# Shaping a minibinder against PmrI

The target is the polymyxin resistance protein PmrI from Gammaproteobacteria, possibly a single domain of it.

Target sequence: MFRIINKKDRSFYTKSLVLHASDLPEGRGWSPHIWQIVEGFNEITLTLLEAEDKVDSGDIWKKIRLKIPNHALWDEINHNLFRKEIELIDFAVRNFDSIVPTPQNTDIEPTYYPKRTPLDSKLDISKSIESQFNKIRVCDPNRFPAYLEIHGKKFKLTLEKVGDE

The site comprises an exposed strand, neighboring helices and several loops. The binder is a 71-residue miniprotein.

Starting sequence: MDERREREVLQLERRDGKLVYRVDAYFEGDRIVIVLRIVSGPSEDFDDLRDELEEMFSFLDDDFDDDFEFR

The predicted pose of the binder on its target:
């Protein structure tokens, strides 16, 4: 987690928790579900953990898995992620009094994802669309559009499924 | 670049005030960050929780400006 939680907020609440879309301690850092999909993952772990000052290092309350259909676009991916996040929030509230958090496994070397920039959404025009499909489909066209440069000009690329709802 | 935060506050209290939680959601780069804060209390009063969270998250989809320069 890269957000610092205010000390006053933490002192009022007995627990502060975050949701992180990786199998911690792997995939600490930024935008883990996006990096994983670009890398070819079709199933990701969503971790509910305690908020700590050290990045994504808090004790674990629960992990669940989320399947990502290989044709899902950014909005469908986000929707599925939200539903799983809701499941974890519901779990946390219902089990608050009985949970025994588990420290992250220190035998596993942590890995870190960097903050994404617009360059990470740039397509290589020398490669096929198929080989870059995961990179294209994760891009929110309003916030982080996929784009390419050809003949000295930049073009946005947006995917729409034909025949789906 | 500049961060835009939209906060949704969802609090659930028992009649006697024992349980309160708050969900905050905001954009940080190209991800949505969700933070859940909880004060102690029994969990059995949360039958509507999923519906309240789904309603809250539906509002998160509507109003984000582009905060990323295209270069």
């Amino acid at each position: 987690m890269f957000r610092i939680i205010n000390k006053k907020d933490r002192s009022f609440y007995t627990k502060s928790l975050v949701l992180h879309a990786s199998d911690l301690p792997e995939g600490r850092g930024w935008s883990p579900h996006i990096w994983q999909i670009v890398e070819g993952f079709n199933e990701i772990t969503l971790t509910l953990l305690e908020a700590e000052d050290k990045v994504d290092s808090g004790d674990i309350w629960k992990k669940i898995r989320l399947k990502i259909p290989n044709h899902a676009l950014w909005d469908e991916i986000n929707h599925n992620l939200f539903r799983k996040e809701i499941e974890l929030i519901d779990f946390a509230v219902r089990n608050f009094d009985s949970i025994v958090p588990t420290p992250q496994n220190t035998d596993i070397e942590p890995t870190y994802y960097p903050k994404r920039t617009p360059l990470d959404s740039k397509l290589d025009i020398s490669k096929s669309i198929e080989s870059q499909f995961n990179k294209i489909r994760v891009c929110d066209p309003n916030r982080f559009p996929a784009y390419l440069e050809i003949h000295g000009k930049k073009f946005k690329l947006t995917l729409e499924k034909v025949g789906d709802e | 670049m500049d961060e835009r935060r939209e906060r949704e506050v969802l609090q659930l209290e028992r009649r006697d005030g024992k349980l309160v939680y708050r969900v905050d959601a905001y954009f940080e780069g190209d991800r949505i960050v969700i933070v859940l804060r909880i004060v102690s209390g029994p969990s059995e009063d949360f039958d509507d929780l999923r519906d309240e969270l789904e309603e809250m998250f539906s509002f998160l989809d509507d109003d984000f400006d582009d905060d990323f320069e295209f270069r």

All structures and effects of sequence changes described here are computed, not measured. Each step alters the working design, the best so far, and is compared with it. Residues are the binder's unless assigned to the target.

## Step 1: S40P/F46A

S40 lies in a loop and F46 in the first helix. The starting design has no reliable placement on the target, so neither has known contacts. The variant ranks worse. It too lacks a dependable pose, leaving no structural explanation.

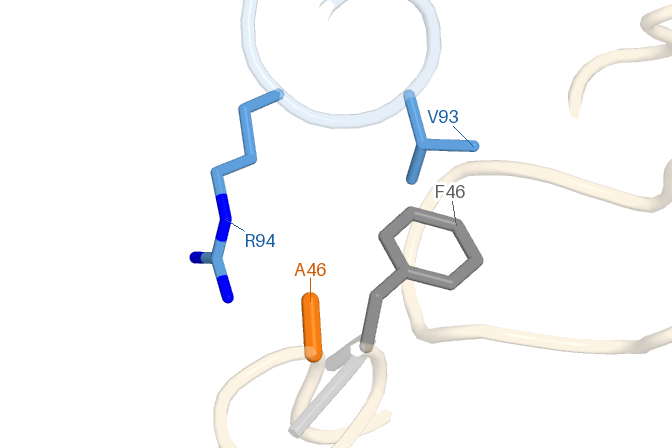
F46A near target V93 and R94, with the old side chain gray, the new one orange and target residues blue. These views use one predicted model apiece and draw its polar contacts as dashes; only those that persist from model to model count as bonds in the text.

## Step 2: Y26F/I38V

These changes remove a hydroxyl from strand 2 and shorten a side chain in strand 3, both without established contacts. The predicted effect is negative, and the placement stays uncertain.

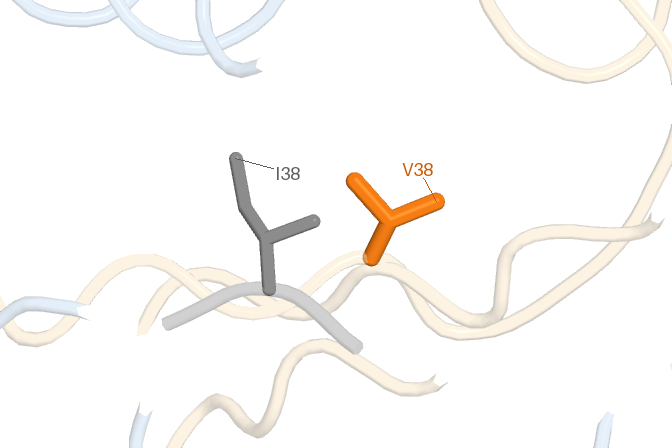
I38V with the old binder overlaid on the new pose, and no target residue near enough to draw.

## Step 3: Y26E/I38M

The same positions, their partners still unknown, receive an acid and a flexible hydrophobic side chain. Predicted binding is reduced. Again there is no trustworthy interface to interpret.

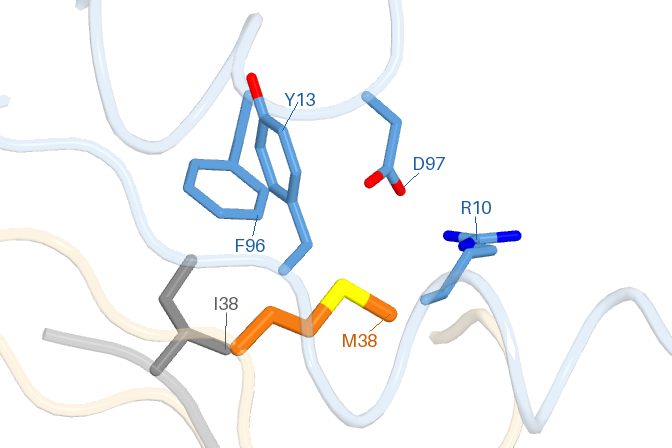
I38M, old binder overlaid on the new pose, near target R10, Y13, F96 and D97.

## Step 4: R31Q/V39S

R31 and V39, both in strand 3, have no assignable contacts. The variant ranks better and becomes the working design. A credible pose emerges: Q31 rests against target S31, while S39 grazes target Y13, T14 and F96. Neutral polar side chains may suit these spots, but neither change can be credited alone.

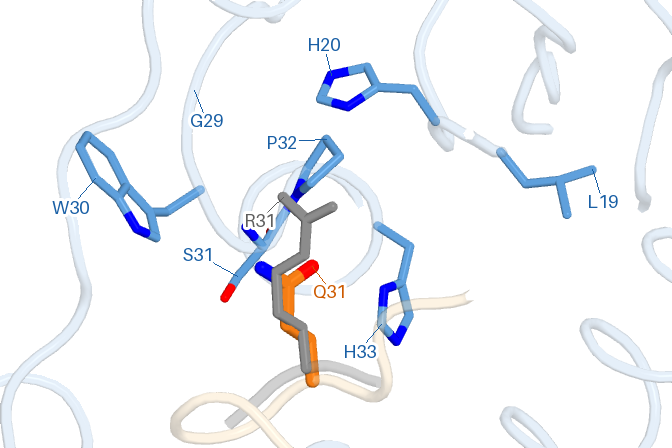
R31Q near target W30, S31, P32 and H33.

## Step 5: R50P/F70M

Helical R50 packs against target D90 and forms a salt bridge with it; loop residue F70 has no lasting contact. Predicted binding is essentially unchanged, so the working design stays. Neither new residue engages the target, and the pose shifts. F46 and L49 lose contacts with the target helix, while binder L19 reaches target F96, perhaps compensating. The salt bridge appears dispensable here.

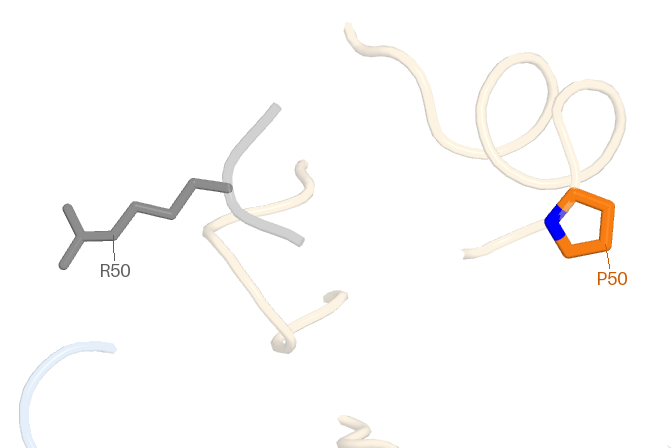
R50P with the old binder overlaid on the new pose, and no target residue within drawing range.

## Step 6: E6K/V23A

Loop residue E6 makes no consistent contact, whereas V23 in strand 2 packs against target I89. The pair is predicted to impair binding and is dropped. The pose becomes unreliable, possibly because alanine is too short to cover I89, though the charge reversal could also matter.

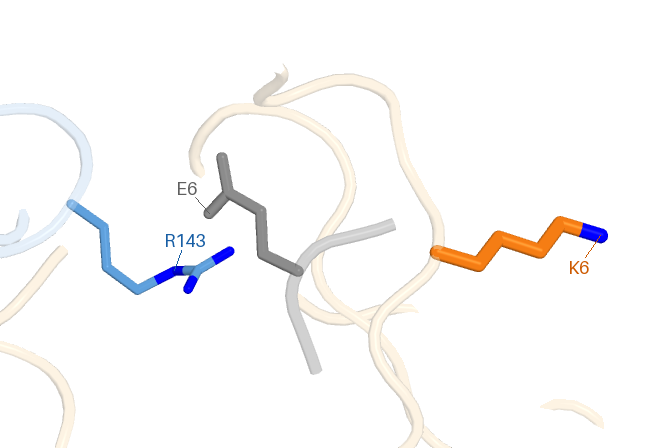
E6K, overlaid on the earlier pose, near target R143.

## Step 7: K18Q/I38V

K18 is a loop residue without a regular partner. I38 hydrogen-bonds backbone to backbone with target K15 and contacts target A92, V93 and F96. The predicted effect is about neutral, and the changes are not kept. Q18 stays unengaged. In a shifted pose, V38 retains the backbone bond and, of the three packing partners, only F96, while R50 gains target I86. Valine seems tolerable here.

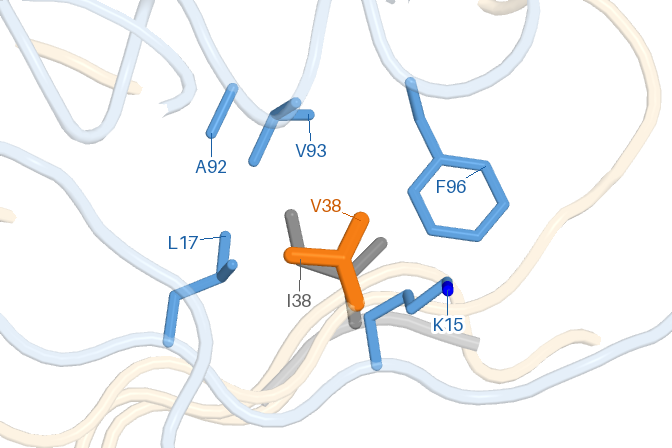
I38V among target K15, L17, A92, V93 and F96.

## Step 8: Q31R/R37H

In strand 3, Q31 lies against target S31 and R37 against target S16. This variant is predicted to bind more weakly, so it is set aside. No dependable pose remains. Together with step 4, this suggests that arginine suits position 31 poorly, although H37 may share the blame.

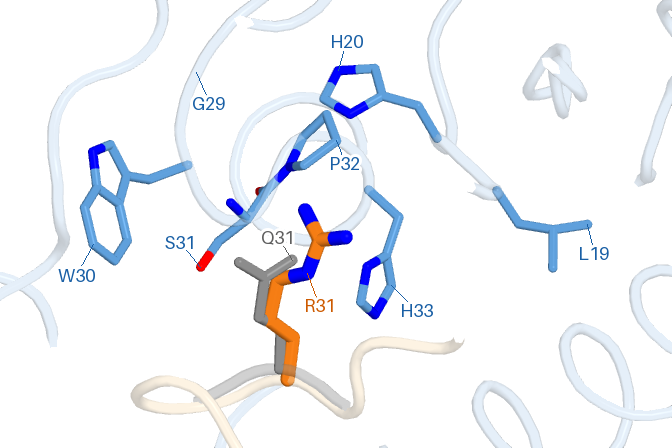
Q31R beside target W30, S31, P32 and H33.

## Step 9: R15P/I38V

Loop residue R15 has no persistent contact; I38 again bonds to the backbone of target K15 and touches target A92, V93 and F96. Predicted binding is greatly improved, and both changes are carried forward.

V38 keeps all but the A92 contact. S40 gains a hydrogen bond to target D97, and R50 reaches target I86. P15 has no target partner, but proline restricts backbone motion and may steady its loop. Since I38V brings no gain alongside K18Q, the benefit plausibly depends on P15, alone or with V38.

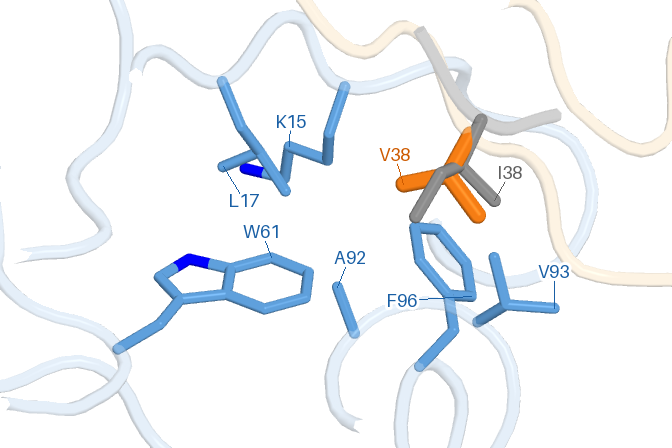
I38V surrounded by target K15, L17, A92, V93 and F96.

## Step 10: R5K/L36D

Loop residue R5 sits near the like-charged target R143. L36, in strand 3, pairs its backbone with target L17 and packs against target L17 and I89. The variant ranks far worse and is discarded. Its placement is no longer reliable. Lysine preserves the charge, so the likelier cause is aspartate, which is costly to bury against hydrophobic side chains.

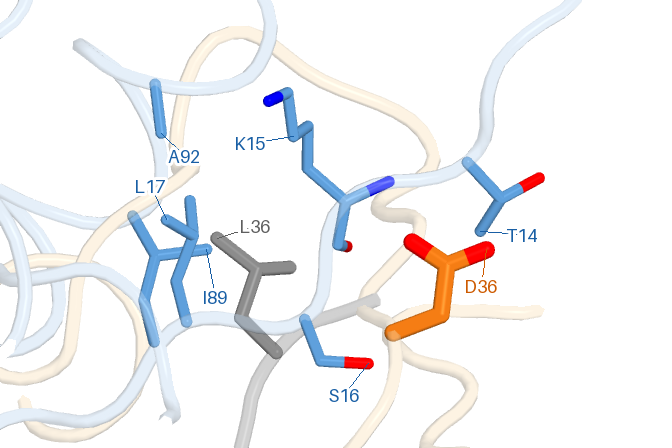
L36D, overlaid on the earlier pose, near target S16, L17, I89 and A92.

## Step 11: D47S/L49Q

In the first helix, D47 brushes target R94, and L49 contacts target D90 and V93. The predicted effect is strongly negative; neither change is kept.

Both new residues lack stable contacts, and the binder shifts. R22 and R37 meet target Y13, and V38 gains a backbone bond with target T14. However, V38 loses target V93, and the hydrogen bonds from S40 to target D97 and F46 to target R94 disappear. Polar glutamine probably covers V93 less well than leucine.

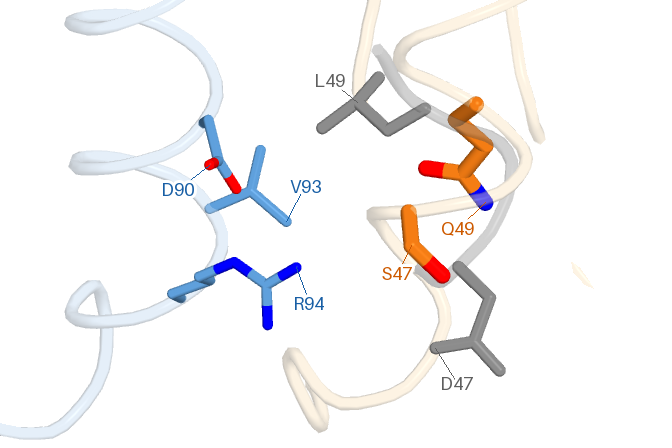
L49Q and D47S near target D90, V93 and R94.

## Step 12: F27Y/V38S

F27 in strand 2 leans on target R143. V38 bonds to the backbone of target K15 and covers target V93 and F96. Predicted binding falls sharply, and the working design stands. No convincing pose survives. Serine offers less hydrophobic surface and favors strands less than valine, making it the stronger suspect, though tyrosine's hydroxyl may contribute.

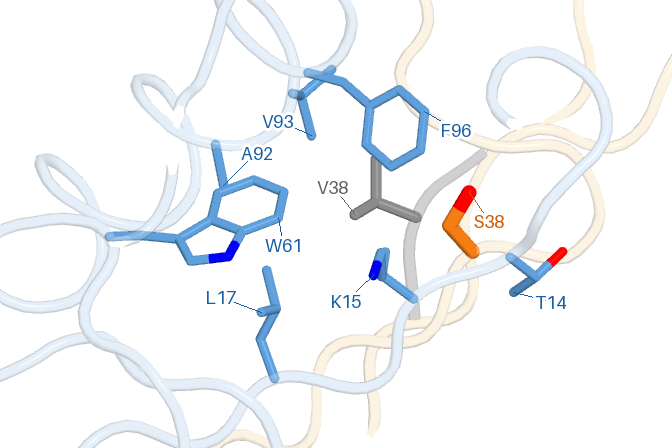
V38S, overlaid on the earlier pose, near target K15, V93 and F96.

## Step 13: L36Y/R50M

L36 pairs with target L17 and packs on it and target I89. R50 contacts target I86 and forms the salt bridge with target D90. The variant is predicted to bind much more weakly and is dropped. The pose is again uncertain. Step 5 tolerates losing R50, albeit in an earlier design, so tyrosine crowding the paired strands is the more plausible cause.

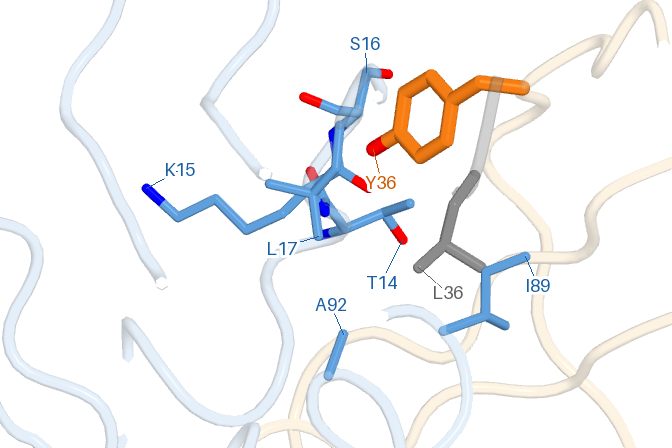
L36Y, overlaid on the earlier pose, near target S16, L17, I89 and A92.

## Step 14: R5Y/D47W

R5 is close to target R143, both being positive, and D47 only skims target R94. The variant ranks worse and is not retained. Y5 finds no partner. W47 packs against R94, but the pose moves: S40 loses target F96 and D97, and F46 loses its backbone hydrogen bond to R94. The new packing apparently cannot repay these losses.

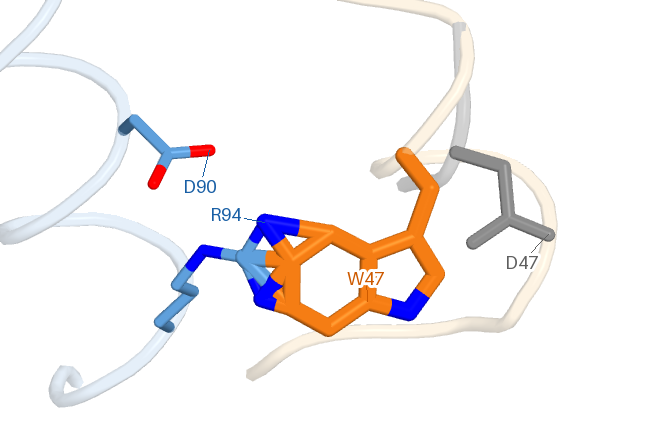
D47W beside target D90 and R94.

## Step 15: Y21H/E69M

Y21 in strand 2 touches target V93, while loop residue E69 has no sustained contact. Predicted binding is greatly reduced, so both changes are discarded. H21 still meets V93, and M69 grazes target R143. Yet the binder shifts, separating V23 from target I89, V38 from V93 and S40 from target F96. The smaller, more polar histidine may support this hydrophobic cluster less well.

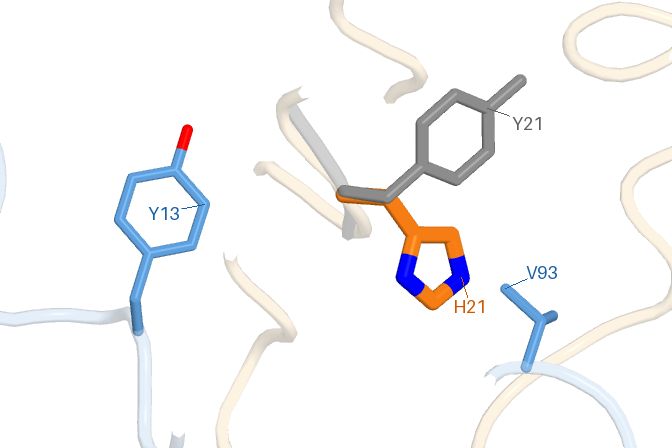
Y21H near target Y13 and V93.

## Step 16: R37D/S40P

R37 in strand 3 lies against target T14 and S16. Just past that strand, S40 contacts target F96 and hydrogen-bonds to target D97. The pair is predicted to improve binding and joins the working design.

In an adjusted pose, D37 hydrogen-bonds to S16, and P40 keeps F96 while giving up D97. A short acceptor may suit the strand's hydroxyl, and proline may stiffen the loop, but their contributions cannot be separated. S40P also appears in step 1, with the opposite result, so context evidently matters.

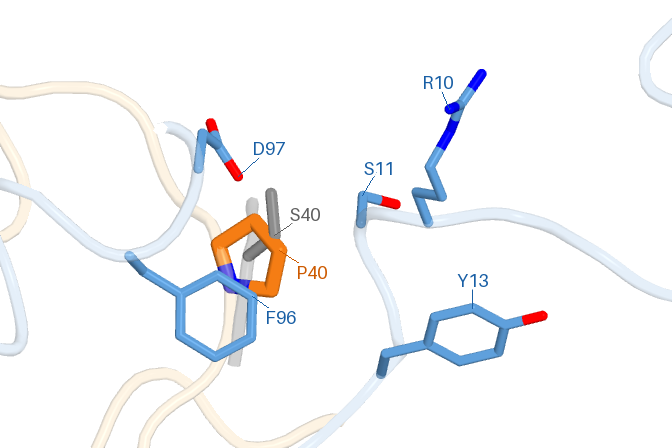
S40P near target R10, S11, Y13, F96 and D97.

## What the target wants

The best design combines R15P/R31Q/R37D/I38V/V39S/S40P. It ranks far above the start, with a confidently predicted interface.

Final sequence: MDERREREVLQLERPDGKLVYRVDAYFEGDQIVIVLDVSPGPSEDFDDLRDELEEMFSFLDDDFDDDFEFR

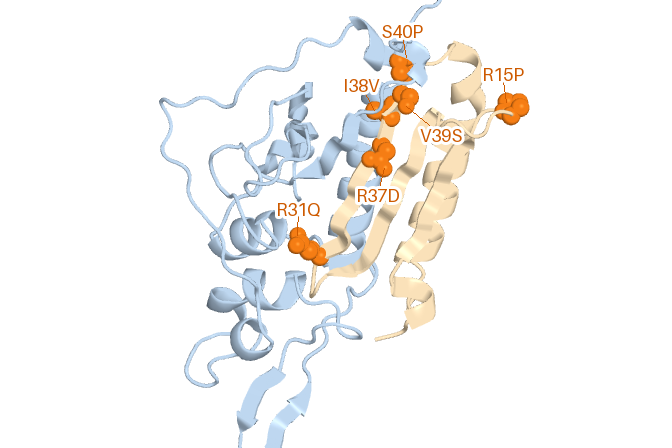
The final complex, target pale blue and binder pale orange, with side chains that differ from the start as orange spheres.

The predictions favor a binder strand paired with the target's. L36 and V38 make backbone bonds to target L17 and K15, and also cover target I89, V93 and F96, where medium-sized aliphatic side chains seem best. Between and beside them, short polar D37 and S39 hydrogen-bond to target S16 and T14.

Hydrophobic residues extend this core: V23 on target I89, F46 and L49 on V93, P40 on F96, and L53 and F57 on I86. At the edge, Q31 bonds to target S31, and D30 and R50 form salt bridges with target R116 and D90, though the latter may be optional. Proline at 15 may help indirectly.

With the caution that every change comes paired, the predictions argue against charge or a bulky ring at 36, polar residues at 38 and 49, smaller side chains at 21 and 23, arginine at 31 and tryptophan at 47.